# A nanobody against the UPF0301 protein KDC79_15950

Target, from Cytophagales (possibly one domain of the protein): MDNLFFNYKNENIPEKGCLLVSEPHLPDYNFERSVILLCEHSDEGSFGFVLNKMAEMSLSGIMSNAKGLDFPVGVGGPVERNTLHFLHRNNKDLEMSTPITDTIFWGGDYEQVTDRLRFGDAAEEDFLFFVGYSGWSSGQLEEEIANNSWIVFPKATEQLVFNTRKNILWKEVLNKMGGRFSVYANYPSDPRLN

Starting nanobody: QVQLVESGGGLVQAGDSLRLSCAASGRTFSNYAMGWFRQALGKEREFVAVISSSGRRTYYTDSVKGRFTISRDNAKNTVYLQMNSLKPEDTAVYYCARVGNMITRFDELGFFVDYWGQGTQVTVSS

The site combines strand residues T83 to H85, loop residues including E95, M96 and W106 to D109, and helical residues such as Y110. The nanobody approaches mainly through CDR3 and CDR2. Numbering runs sequentially along each chain, without an antibody scheme.

All structures and binding effects here are computed, and none has been measured. Each mutant is built on and compared with the incumbent, the best design so far. Mutations are always in the nanobody.

## 1. A33Y and N101M

Together, A33Y and N101M are predicted to weaken binding. A33 in CDR1 rests against target M96, while N101 in CDR3 hydrogen-bonds to target T98 and nearby backbone. Tyrosine adds bulk and methionine lacks the amide, but the mutant has no reliable modelled placement, and neither can be singled out.

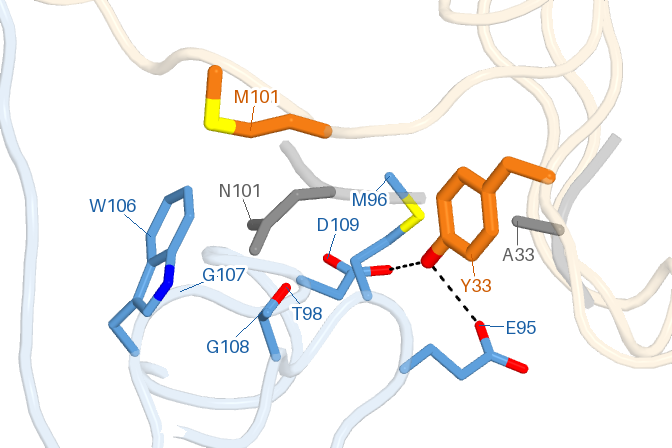
A33Y and N101M near target M96, T98 and W106, with old side chains gray, new ones orange and target residues blue. Throughout, dashed lines are the polar contacts of just the one model drawn; the discussion ignores those that don't recur across predictions.

## 2. M102T

M102T is predicted to impair binding severely. This CDR3 methionine lies against target M96, D109 and Y110. The mutant's position is uncertain, but a short, branched threonine probably cannot span those residues.

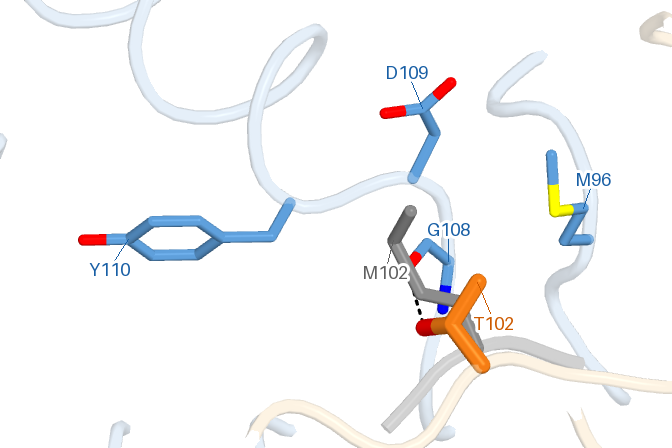
M102T beside target M96, D109 and Y110.

## 3. T104A and R105D

With T104A and R105D in CDR3, the nanobody is far less likely to bind, by the model. T104 touches target M63 and pairs with the backbone of L84; R105 forms a salt bridge with target E80. No dependable complex emerges. Lost packing and an acid facing E80 are both plausible causes.

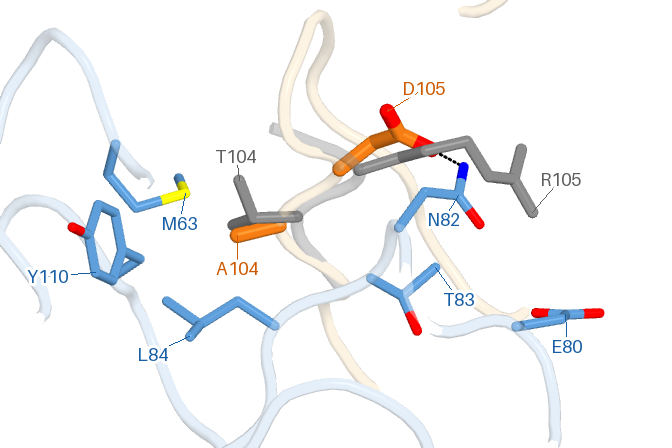
T104A and R105D near target M63, E80 and L84.

## 4. F111V

F111V is predicted to weaken binding greatly. The CDR3 phenylalanine leans on target M96, a favorable pairing of ring and sulfur-bearing chain. Valine may be too short to replace it, although the model cannot place this mutant with confidence.

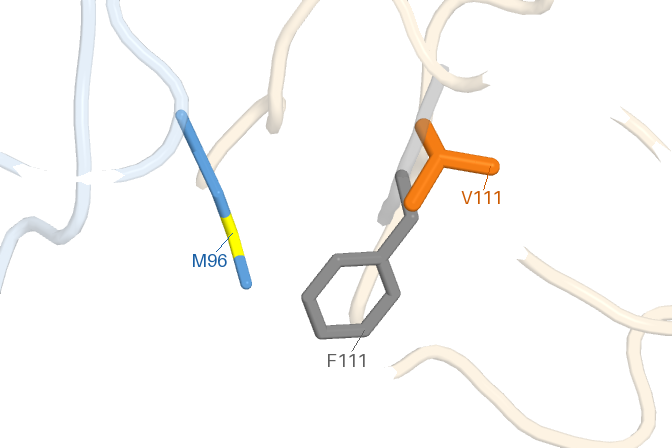
F111V beside target M96.

## 5. Y59K

The model makes Y59K much less likely to bind. Y59 in CDR2 hydrogen-bonds to target D109 and lies against D109 and E111. Lysine complements their charge, yet yields no convincing arrangement, suggesting that the ring and hydroxyl matter more. The starting design remains the incumbent.

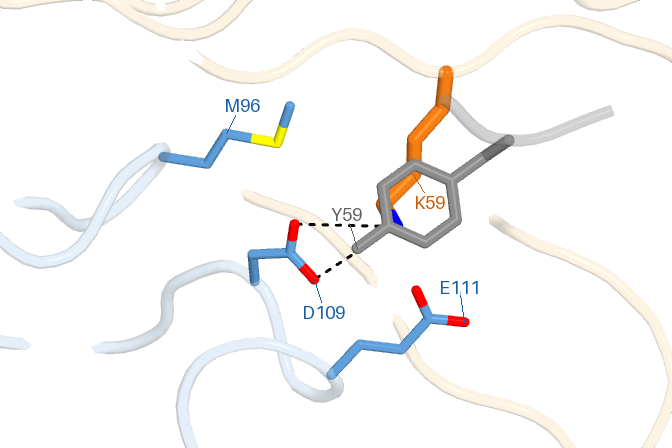
Y59K near target D109 and E111.

## 6. T104L and F106N

T104L with F106N is predicted to strengthen binding, and this mutant becomes the incumbent. Leucine keeps the backbone pairing with target L84 and extends nonpolar contact from M63 to L84 and Y110. Asparagine gives up phenylalanine's contact with target I62 but hydrogen-bonds to N82, including backbone to backbone. Either mutation could supply the gain, which comes despite N101 losing its bonds to target M96 and G108.

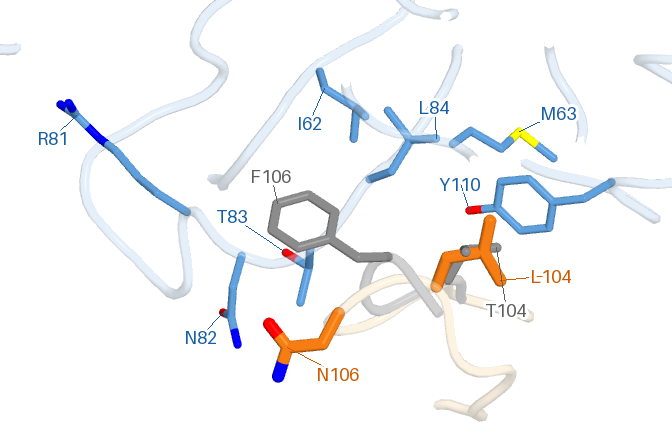
T104L and F106N among target I62, M63, N82, L84 and Y110.

## 7. N101T

N101T is predicted to impair binding sharply. Asparagine bonds to target T98 and the W106 backbone; threonine instead touches M96 and bonds to the G108 backbone. The nanobody shifts, and its M102 loses contact with target M96 and D109. The amide may help hold the loop in register.

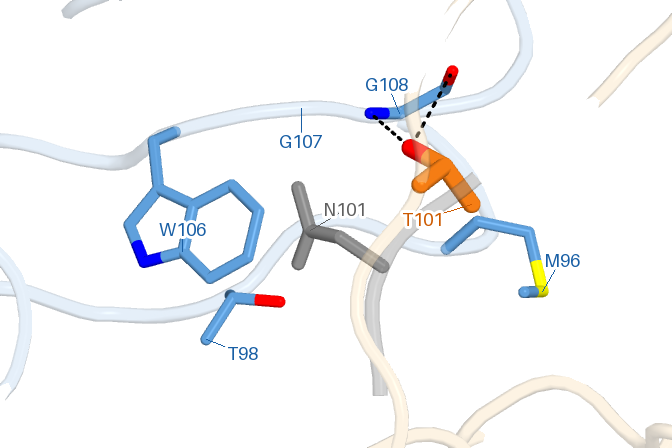
N101T near target M96, T98, W106 and G108.

## 8. M102V and N106G

A large loss of binding is predicted for M102V with N106G. Valine still reaches target M96 but misses D109 and Y110. Glycine loses the hydrogen bonds to target N82, and neighboring binder D107 loosens its hold on target S64. The shortening at 102 echoes mutant 2, though both mutations may contribute.

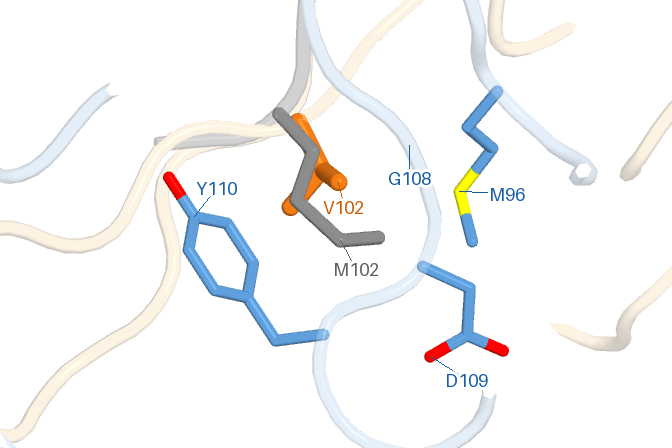
M102V beside target M96, D109 and Y110.

## 9. I103T

I103T is predicted to improve binding and is carried forward. In the incumbent, this CDR3 isoleucine only grazes target H85 and Y110. Threonine, also branched but polar, hydrogen-bonds to the backbone of target L84, probably securing the loop better along that strand.

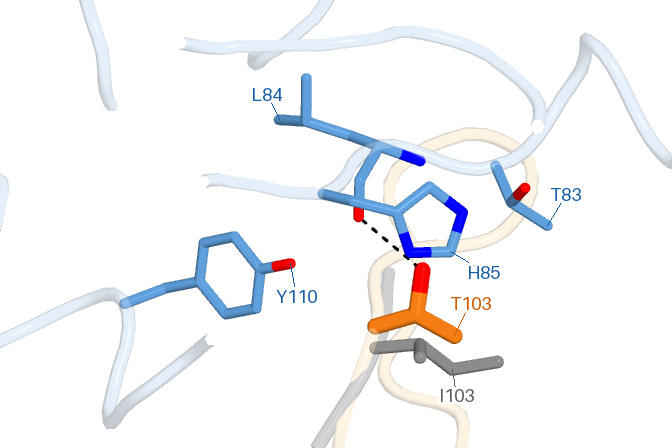
I103T near target L84, H85 and Y110.

## 10. R56L

R56L leaves predicted binding about the same and is not kept. The CDR2 arginine forms a salt bridge with target E95, which leucine merely brushes. That bridge apparently contributes little overall.

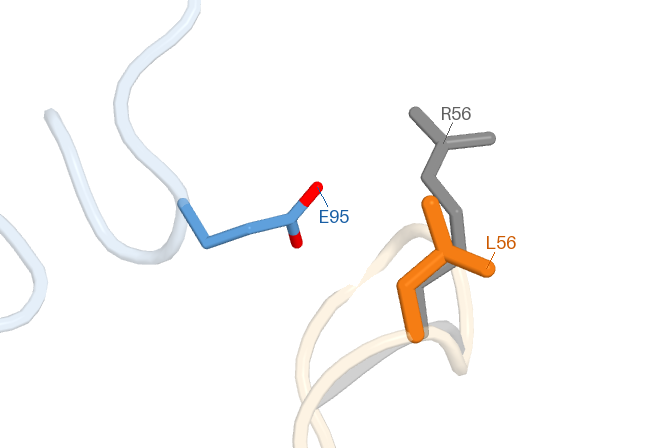
R56L beside target E95.

## 11. G100K

By the model, G100K is more likely to bind, and it takes over as incumbent. The CDR3 glycine hardly meets target T98. Lysine reaches target E40 to form a salt bridge, while its backbone bonds to T98. An unfavorable approach between binder D114 and target E40 also disappears, so better charge matching is a likely explanation.

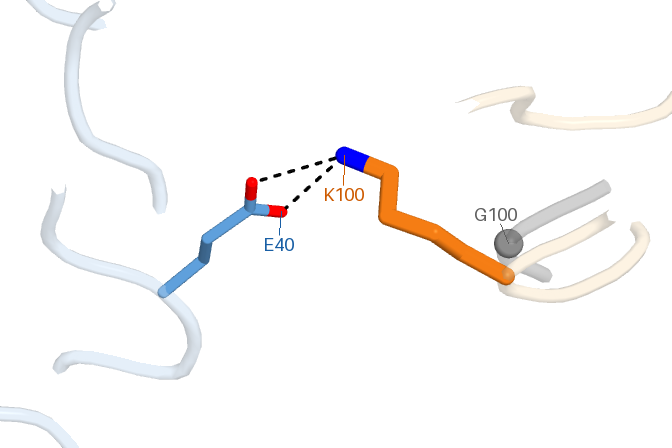
G100K beside target E40.

## 12. R57I and N101F

The pair R57I and N101F is predicted to weaken binding. In CDR2, isoleucine retains contact with target E95, D109 and Q112 but forfeits arginine's salt bridges to D109 and E111. Phenylalanine meets target F47 and W106 at the expense of asparagine's hydrogen bonds, and binder F111 and F112 lose contact with target M96 and W106, respectively. The new packing seems not to repay these combined losses.

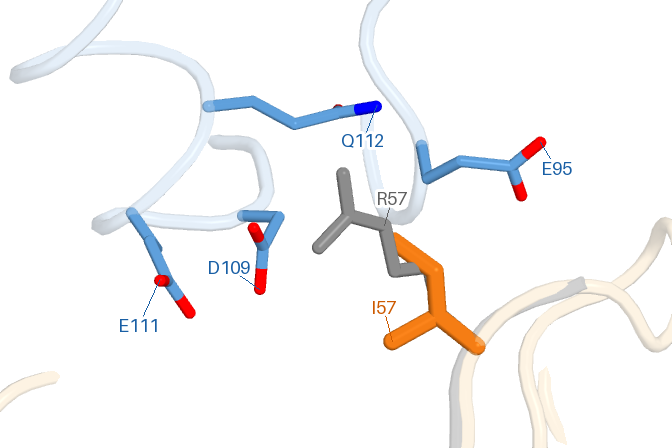
R57I among target E95, D109, E111 and Q112.

## 13. L104S

L104S is predicted to impair binding heavily. Serine preserves the backbone pairing with target L84 and still touches Y110, but loses leucine's packing against M63 and L84. Backbone bonding alone appears insufficient without a side chain that covers this nonpolar patch.

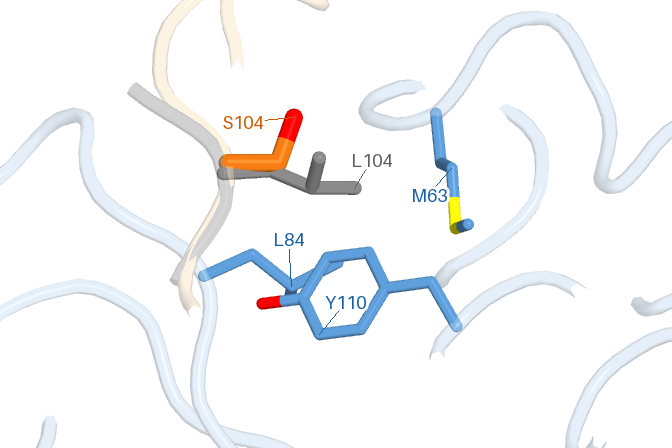
L104S near target M63, L84 and Y110.

## 14. V99L

V99L makes the nanobody less likely to bind, by the model. Valine in CDR3 only skims target M96, and leucine finds no consistent target contact. Binder F111 also parts from M96, so the larger residue may act indirectly by disturbing the loop.

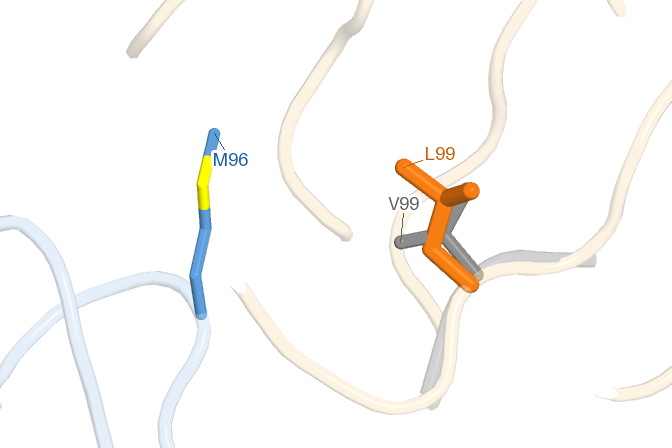
V99L near target M96.

## 15. L104F

Weaker binding is predicted for L104F. The ring touches target M63 and Y110 and the backbone pairing survives, but packing against L84 is lost. Binder N106 also loses its backbone bond to target N82. Leucine's shape seems to fit better than a broader, rigid ring.

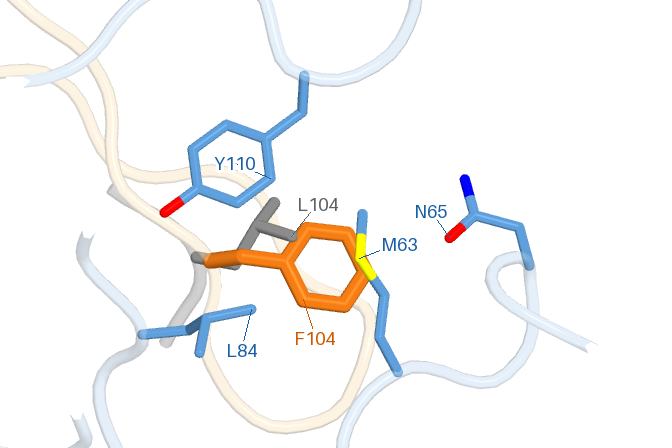
L104F among target M63, L84 and Y110.

## 16. F112R

F112R is predicted to impair binding. The CDR3 phenylalanine sits against target H85 and W106. Arginine keeps W106, adds F47 and forms a salt bridge with E40, but leaves H85, and binder R57 loses some packing. With binder K100 already paired to E40 in the incumbent, another cation may be worth less than the ring.

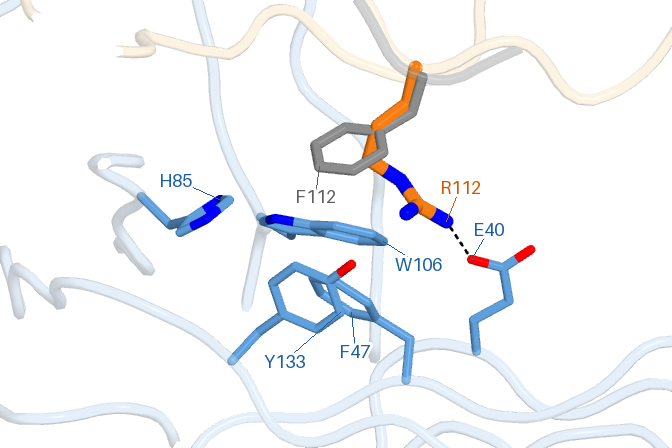
F112R among target E40, F47, H85 and W106.

## 17. R56E and N106A

Combining R56E and N106A is predicted to weaken binding. Glutamate loses the salt bridge to target E95 and brings a like charge near it, while alanine loses the hydrogen bonds to target N82. Mutant 10 suggests the bridge is dispensable, leaving repulsion or the loss at N82 as likelier causes.

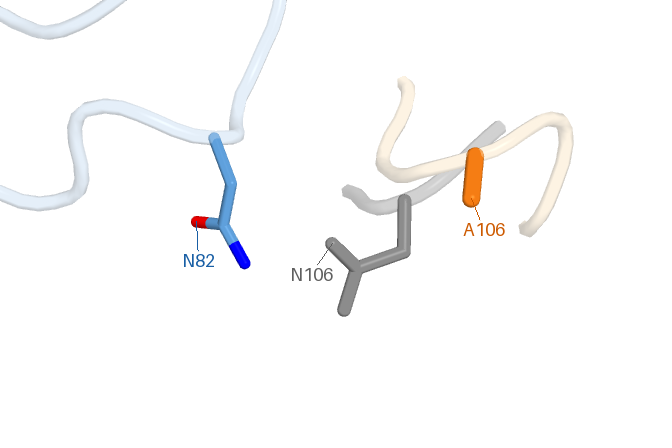
N106A beside target N82.

## The final design

The best design overall is mutant 11, carrying G100K, I103T, T104L and F106N. It is predicted to bind far better than the start, with a confidently modelled interface.

Final sequence: QVQLVESGGGLVQAGDSLRLSCAASGRTFSNYAMGWFRQALGKEREFVAVISSSGRRTYYTDSVKGRFTISRDNAKNTVYLQMNSLKPEDTAVYYCARVKNMTLRNDELGFFVDYWGQGTQVTVSS

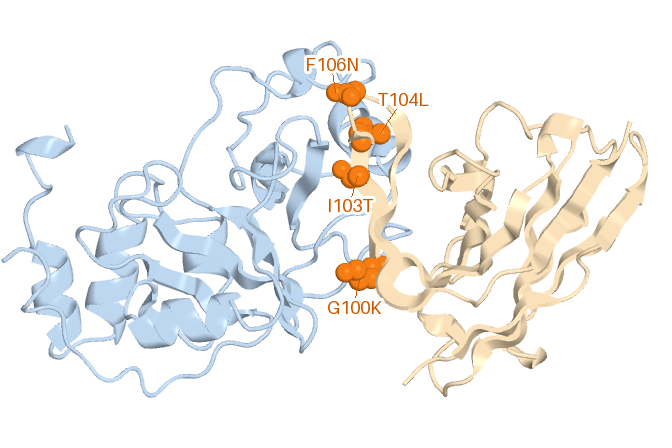
The final complex, with the target pale blue, the nanobody pale orange and side chains that differ from the start as orange spheres.

## What the target wants

The predictions favor a CDR3 that combines hydrogen bonds along the target's N82 to L84 stretch with fitted nonpolar packing. Binder position 103 favors threonine, bonding to the L84 backbone, and 104 favors leucine, covering M63, L84 and Y110. Asparagine at 106 complements target N82, although its contribution is never isolated.

Elsewhere in the binder, the model prefers a long methionine at 102, an amide at 101, a compact valine at 99, and rings at 59, 111 and 112. Lysine at 100 suits target E40. The arginines at 57 and 105 also pair with acids, though each is changed only alongside another residue, while 56 tolerates leucine.

The predictions argue against shortening 102 or 111, placing serine or phenylalanine at 104, and trading the rings at 59 or 112 for positive charge, even with target acids nearby.